Biochemist: The target is a DUF3806 domain-containing protein from Kosakonia, possibly just one domain of it, and the binder is an 89-residue minibinder.

Target: MSIHRRALGKGPYYVALLAWLTFTPAHVALAALQLSHYDKLETVESITADKAVTAQLKKLLGNQYDNFIANFDVYGEPHLTSAGGLFVSGWMQHLAQENASAFVIYPDGRLSAAWILPDSSAVNYRTNHPDDGMDKDIKQWASQLDGKTLPDMAPQASNKPGA

Starting binder: SNKEIHEMIKELFKEIKEATNNEKLQEVLQKLIELVEENMDESVEELLEKAIELLDKEIEETEDENDRYALEVLREEVQEPLDIVKALN

The two are predicted to dock like this:
């Protein structure tokens, strides 16, 4: 019986190539977003339909994506953040204090998202960069929501063992 | 196979080109697609090295910081399989 050394040597190569083919398109497309194009009311609506943005929001939010995205019936004024991201907000028509969402996205893939629902006093918050603490533009947005409580998310400090 | 990986690389570049609305990235990806078509008989390593050379030239010539960043991300994505292929050889 001969051992097929060449086949074993190629297996990890094909697995790596397959992973590369699967994940690369969304990563590059997100990096290529020209966020300054979306900083106006007349353009911002298209960003929640963008394939790369949608993929990142679904990855971050999982089973909460539908609750989050359903709030984008009416869009608020977007803006570029001081760190070069794009802030986007929206709400269900006539329900801006009950069904509202916001997110900040960066070309490097950083994403933070927040949403409220009428059955909770909590602002729901998810981020893929939690060491940075809560996004300040989302914090500012949430401060305008009556009767809603922000989660406590301070920037990650070194968590040393206590005595 | 002889050309299977070359076709997969070409299809990847087409997929990225279709996924973005960034015109500079689309332009460079079209050049990369043509590069693959012109180099179907080269090794995957030689093809990827030429792709990196093309991307390095485009990055150097690109003034817009957002466009340059997108090209740099694409370059790093192409570098990854090149590193793998070199490790196998």
């Amino acid at each position: 019986m001969s051992i097929h050394r060449r086949a074993l040597g190629k297996g990890p190569y094909y697995v790596a190539l397959l992973a590369w083919l699967t994940f690369t398109p969304a990563h590059v497309a997100l990096a290529a977003l020209q966020l300054s194009h979306y900083d106006k009311l007349e353009t911002v609506e298209s960003i929640t339909a963008d394939k790369a943005v949608t993929a990142q929001l679904k990855k971050l939010l999982g089973n909460q994506y539908d609750n989050f995205i359903a709030n984008f019936d009416v869009y608020g004024e977007p803006h570029l953040t001081s760190a070069g991201g794009l802030f986007v907000s929206g709400w269900m028509q006539h329900l801006a204090q009950e069904n509202a969402s916001a997110f900040v996205i960066y070309p490097d893939g950083r994403l933070s998202a927040a949403w409220i629902l009428p059955d909770s006093s909590a602002v729901n918050y998810r981020t893929n960069h939690p060491d940075d603490g809560m996004d300040k533009d989302i914090k500012q947005w949430a401060s305008q929501l009556d009767g809603k409580t922000l989660p406590d998310m301070a920037p990650q400090a070194s968590n040393k063992p206590g005595a | 196979s002889n050309k299977e990986i070359h076709e997969m690389i070409k299809e990847l570049f087409k997929e990225i080109k279709e996924a973005t609305n960034n015109e500079k990235l689309q332009e460079v990806l079209q050049k990369l697609i043509e590069l693959v078509e012109e180099n179907m008989d080269e090794s995957v390593e030689e093809l990827l090295e030429k792709a990196i050379e093309l991307l390095d030239k485009e990055i150097e010539e690109t003034e817009d910081e957002n466009d340059r960043y997108a090209l740099e991300v694409l370059r790093e994505e192409v570098q990854e399989p090149l590193d793998i292929v070199k490790a196998l050889n």

What is the site like?

Structural biologist: It is mostly helical and hydrophobic, running from about target Y13 through W20, P25 and V28 to the loop at Q34. The binder meets it mainly with helices 1 and 4. All structures and binding effects here are computed, and none is measured. Each variant is compared with its parent, the best design so far.

Biochemist: What does L25A do in binder helix 2?

Structural biologist: It is strongly disfavored by the calculation. The leucine rests against target V28, and with alanine no reliable complex emerges. The shorter side chain probably leaves a gap in the hydrophobic packing.

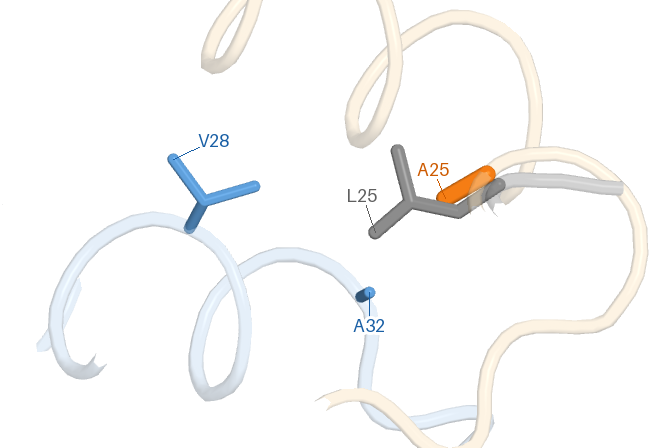
L25A near target V28 and A32, overlaid on the parent's pose, with the old side chain gray, the new one orange and target residues blue. Each close-up shows one of several predicted models, with close polar atoms joined by dashes; only those that persist from model to model count as bonds in the text.

Biochemist: And N21M/E77Q/L88F?

Structural biologist: The calculation heavily disfavors it, and the binder's placement becomes uncertain. In the parent, loop residue N21 grazes target Y38, E77 hydrogen-bonds to target W20, T24 and H27, and L88 lies against target Y13. Any of the three substitutions could be responsible.

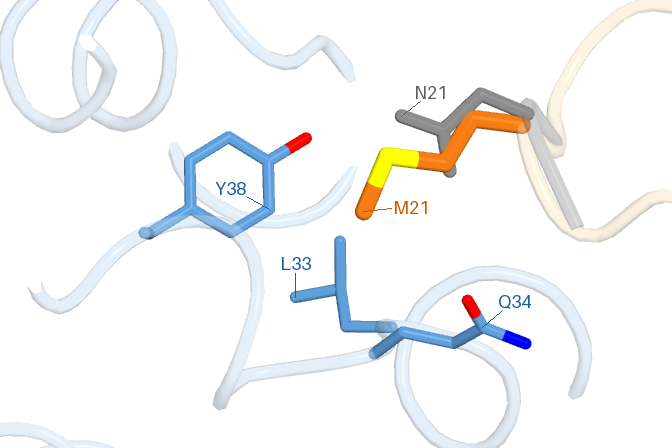
N21M, overlaid on the parent's pose, with target L33, Q34 and Y38.

Biochemist: What about P81G, in helix 4?

Structural biologist: That is favored and becomes the parent. Glycine gives up most of proline's contact with target W20, but binder E80 and I84 now pack against that ring, and I84 also reaches target L17. Binder I5 and V85 leave target Y13. Removing the proline may let the helix settle around the tryptophan.

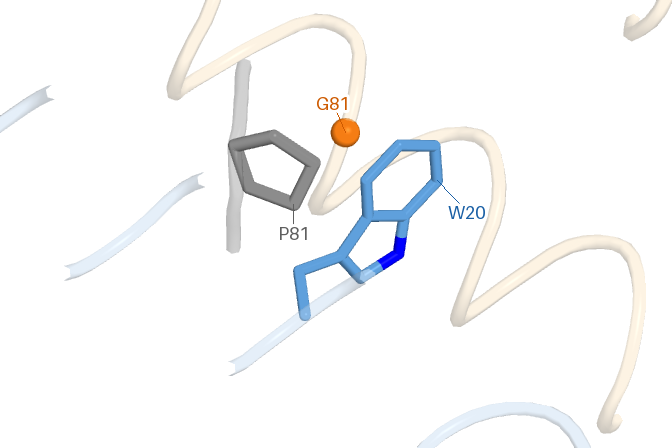
P81G beside target W20.

Biochemist: How does I16V fare in helix 1?

Structural biologist: The calculation is indifferent, so the parent stays. Valine meets target P25 and V28 just as isoleucine does, suggesting the extra carbon adds little.

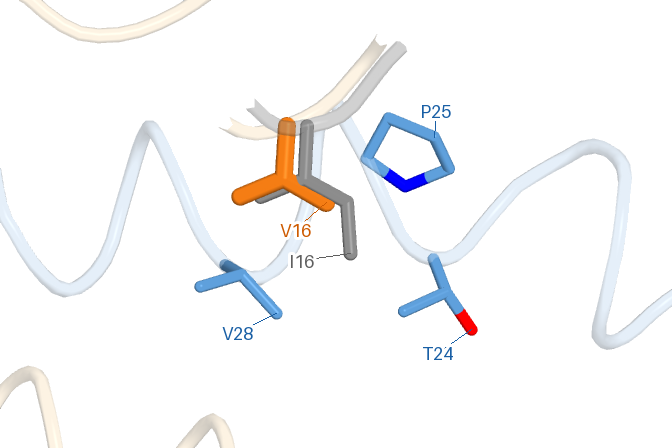
I16V with target T24, P25 and V28.

Biochemist: And A19L, further along that helix?

Structural biologist: It is favored, and carried forward. Alanine hardly reaches the target, whereas leucine packs against target P25, K51 and A52. Filling that space apparently outweighs the loss of binder T20's contact with target A29 and N22's with target A32.

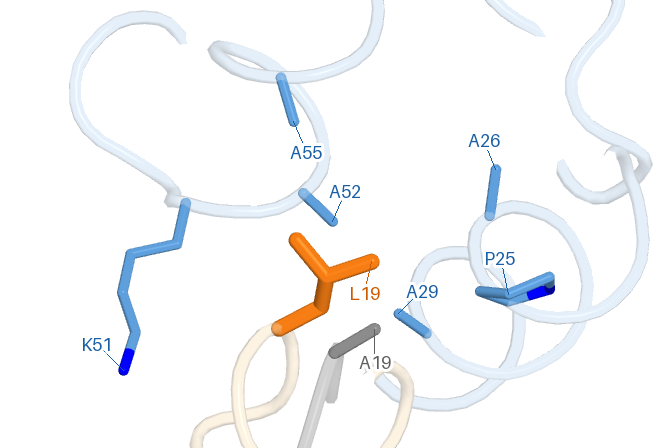
A19L among target P25, A26, A29, K51, A52 and A55.

Biochemist: What comes of E15A/E18N/L25K?

Structural biologist: It is sharply disfavored, with no dependable binding arrangement. In the parent, E15 contacts target P25, E18 skims target K51, and L25 covers target V28. A charge beside that valine is a plausible culprit, though it is not isolated.

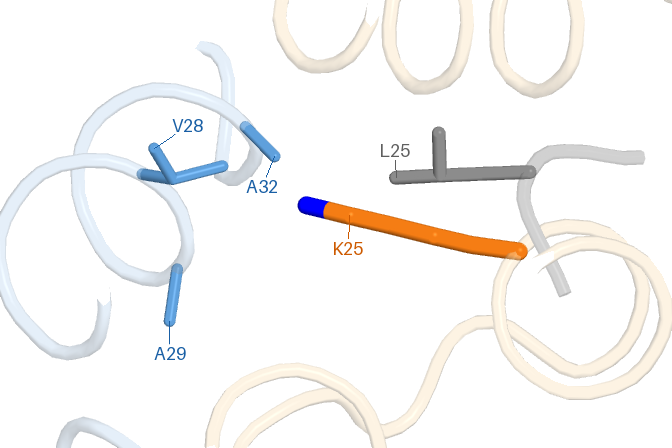
L25K with target V28, A29 and A32.

Biochemist: And L19Y/N21L/E80M?

Structural biologist: The calculation disfavors it. Tyrosine only brushes target P25, K51 and A52, where leucine packs, and position 21 loses its faint touch on target D50. Methionine keeps the contact with target W20. Looser packing at binder position 19 may contribute.

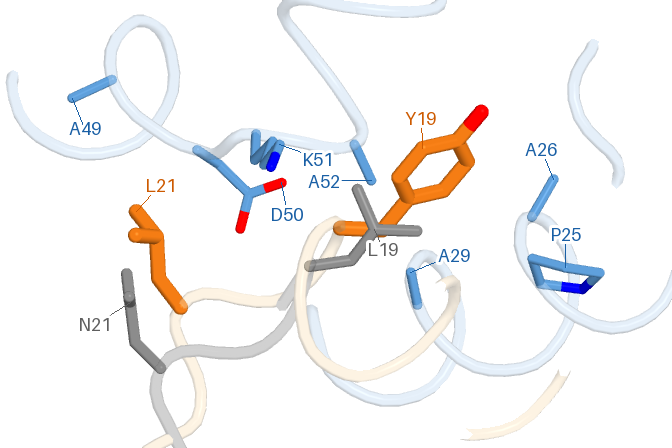
L19Y/N21L with target P25, A26, A29 and A49 through A52.

Biochemist: What happens with L74Y, in helix 4?

Structural biologist: It is disfavored by a wide margin. Both side chains touch target V28, so the contacts leave this unexplained. A rigid ring with a hydroxyl may fit poorly there.

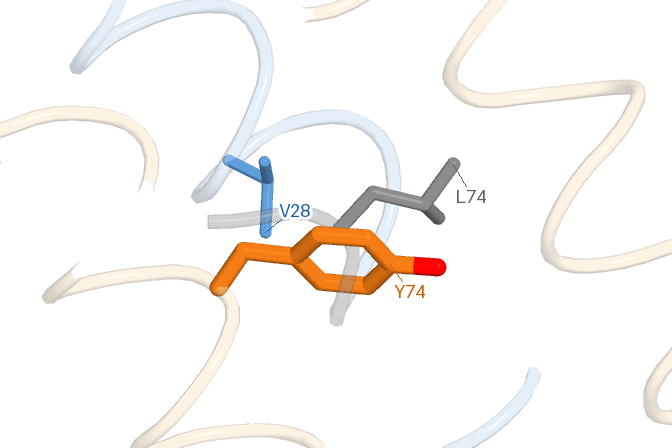
L74Y beside target V28.

Biochemist: How about L19Y/L25F/L74F?

Structural biologist: This variant is disfavored. Tyrosine trades target A52 for A26 and A29, both phenylalanines retain target V28, and F25 adds target A32. However, binder N66, Y69 and V73 lose their packing on target Q34, A31 and V28, respectively. The three rings together may displace helix 4.

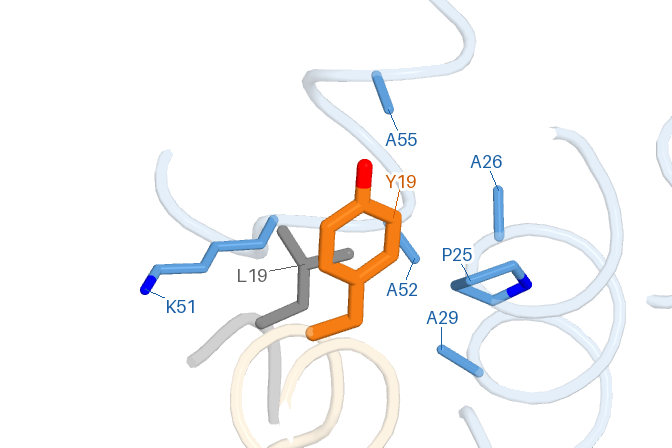
L19Y with target P25, A26, A29, K51, A52 and A55.

Biochemist: And L12F/N66E?

Structural biologist: The calculation disfavors the pair. Phenylalanine in helix 1 keeps leucine's partners, target W20, L21, T24 and P25, while glutamate in helix 4 loses asparagine's hydrogen bond to target Q34. Binder E77 also loses its bond to target T24, and I9 and Y69 lose packing. The substitutions' separate effects are unknown.

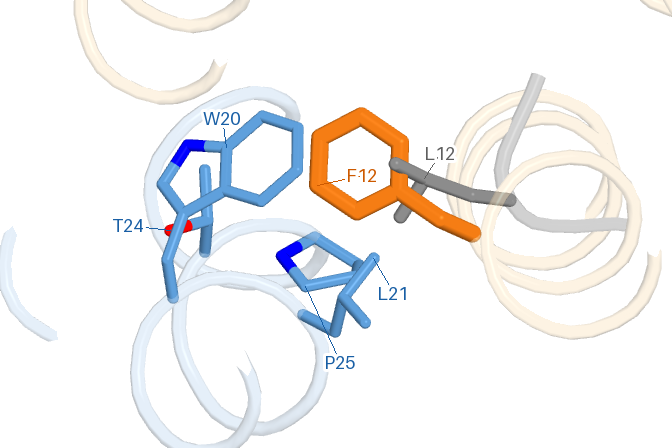
L12F with target W20, L21, T24 and P25.

Biochemist: What does N66Y do alone?

Structural biologist: It is disfavored. Tyrosine leans on target Q34 but lacks asparagine's hydrogen bond. Both replacements at this position lose that bond, which suggests it helps this parent.

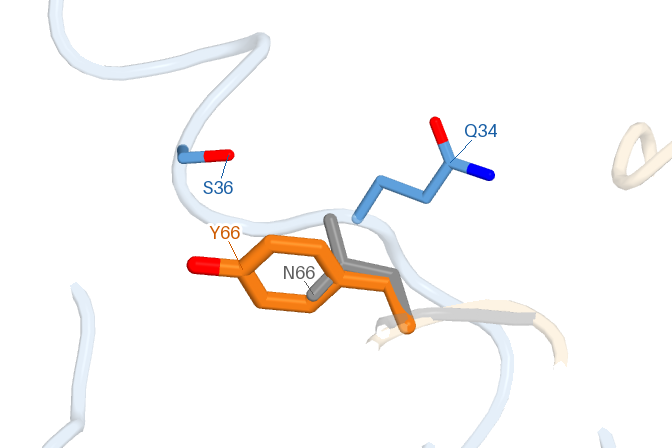
N66Y with target Q34 and S36, the parent overlaid on the variant's pose.

Biochemist: What of E15S/I16V/A70L?

Structural biologist: That combination is strongly disfavored. Positions 15 and 16 still meet target P25, and position 70 still meets target A32, but binder Y69 leaves target A31. Since I16V is neutral in an earlier parent, suspicion falls on the other two.

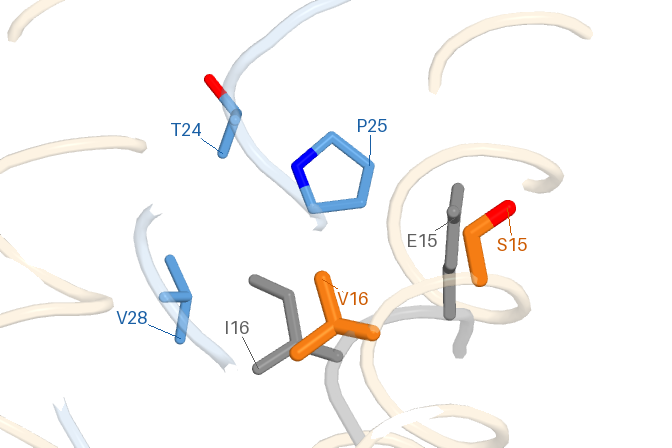
E15S/I16V with target T24, P25 and V28.

Biochemist: And E15L by itself?

Structural biologist: The calculation disfavors it. Leucine touches target P25 as glutamate does, and binder N22 regains target A32, so the contacts offer no explanation. A polar side chain may simply suit this spot better.

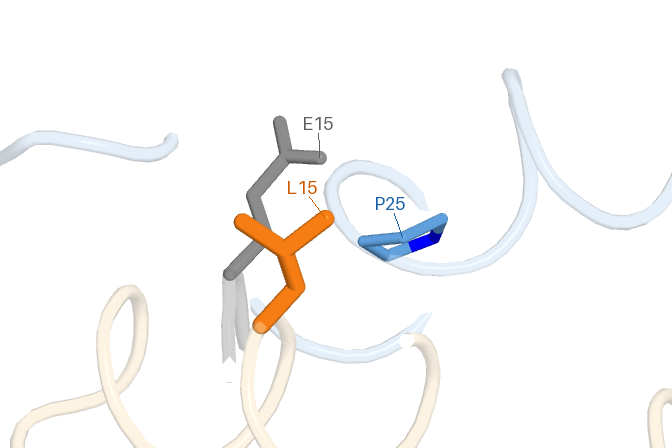
E15L beside target P25.

Biochemist: How does L19Y/I84L turn out?

Structural biologist: It is disfavored, although tyrosine adds target A26 and A29, and L84 keeps isoleucine's partners, target A16, L17 and W20. Tyrosine 19 has accompanied other substitutions in every case, so its own cost is uncertain. Touching more residues need not mean fitting better.

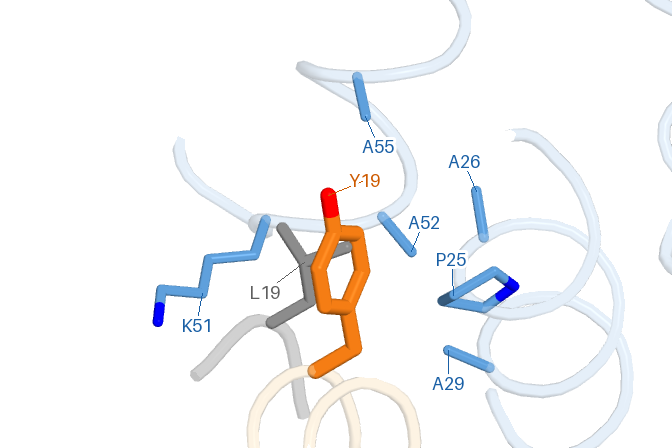
L19Y against target P25, A26, A29, K51, A52 and A55.

Biochemist: And E15Y/N22W?

Structural biologist: These are disfavored together. Tyrosine maintains the contact with target P25, and tryptophan in the binder loop covers target A32, which asparagine only grazes. That gain does not account for the outcome, but losing the glutamate again might.

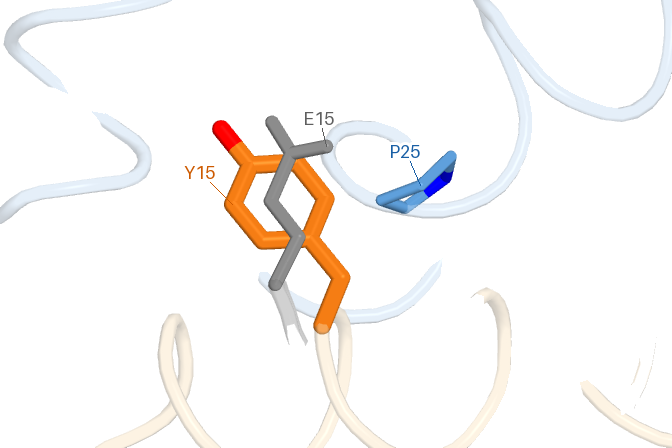
E15Y beside target P25.

Biochemist: What about A70L alone, in helix 4?

Structural biologist: The calculation disfavors it. Leucine touches target A31 as well as A32, while binder Y69 again loses A31. The larger side chain may crowd its neighbor off the target.

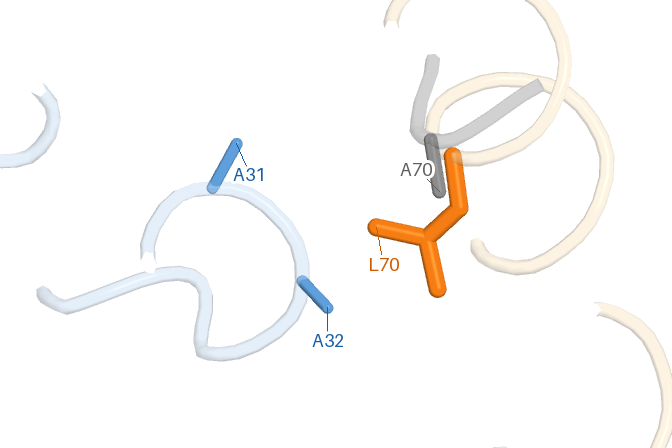
A70L with target A31 and A32.

Biochemist: And L12N/L25F/E77Y?

Structural biologist: It is favored, making it the new parent. N12 retains only target P25 from leucine's packing, but hydrogen-bonds to the backbone of target L21. F25 shifts from target V28 to A32. Y77 gives up glutamate's bonds to target T24 and H27, keeps the backbone bond to target W20, and now packs on that residue alongside T24 and V28.

Elsewhere, binder I5, I16 and L19 gain packing, while N66, Y69 and V73 lose some. The tyrosine may cover surface that the smaller asparagine vacates, but the credit belongs to the trio.

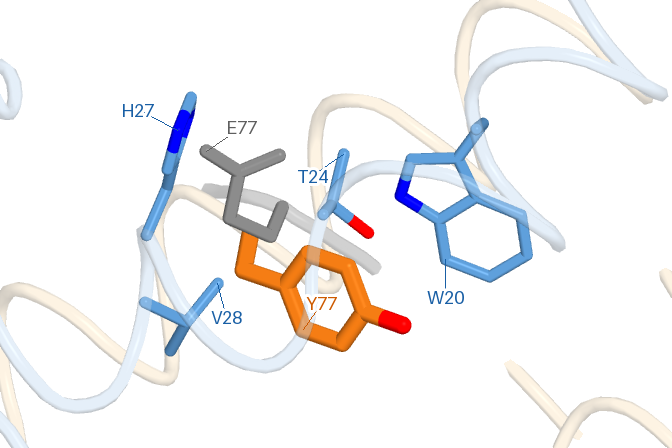
E77Y with target W20, T24, H27 and V28.

Biochemist: What does V73T/L74M do in helix 4?

Structural biologist: The calculation favors it, and both are kept. Threonine sits on target A31 and A32 as valine does, and methionine, like leucine, only grazes target V28. The contacts do not reveal why it helps, although methionine's flexibility might ease packing.

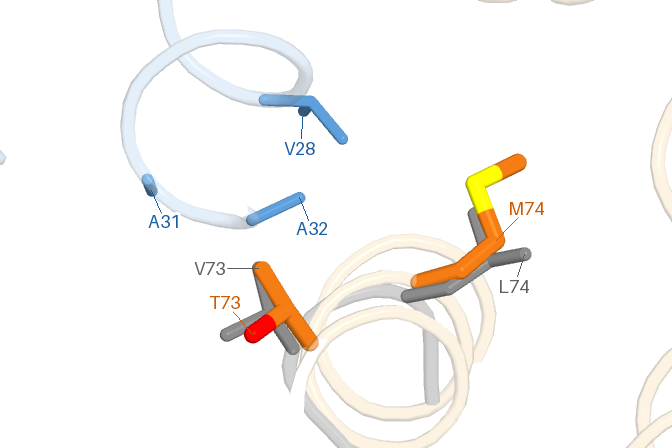
V73T/L74M with target V28, A31 and A32.

Biochemist: Which design is best overall?

Structural biologist: That last one, carrying L12N/A19L/L25F/V73T/L74M/E77Y/P81G. It is strongly favored over the start and has a confidently predicted interface.

Final binder: SNKEIHEMIKENFKEIKELTNNEKFQEVLQKLIELVEENMDESVEELLEKAIELLDKEIEETEDENDRYALETMREYVQEGLDIVKALN

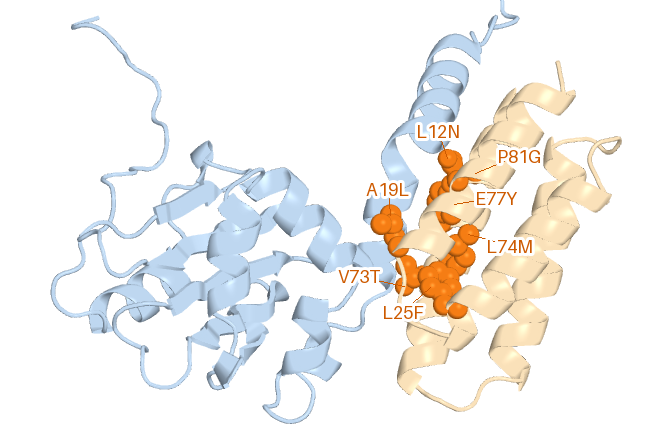
The final complex, with the target pale blue, the binder pale orange and side chains that differ from the start as orange spheres.

Biochemist: So what does this target want from a binder?

Structural biologist: The predictions favor nonpolar cover along its hydrophobic helical surface. Binder I9, L48, Y77, E80 and I84 surround target W20, with glycine preferred to proline at 81. Binder L88 meets target Y13, Y14 and L17, while I5 and M8 cover target L21, whose backbone bonds to binder N12.

Further along, they favor isoleucine or valine at binder position 16 against target P25 and V28, leucine at 19, and a large hydrophobe at 25. Binder Y69 and T73 cover the region around target A32, with flexible methionine at 74.

The predictions argue against alanine at binder position 25, tyrosine at 66 or 74, leucine at 70, and replacing glutamate 15. Less certainly, they discourage lysine at 25 and tyrosine at 19. Added bulk seems to pay only where there is room for it.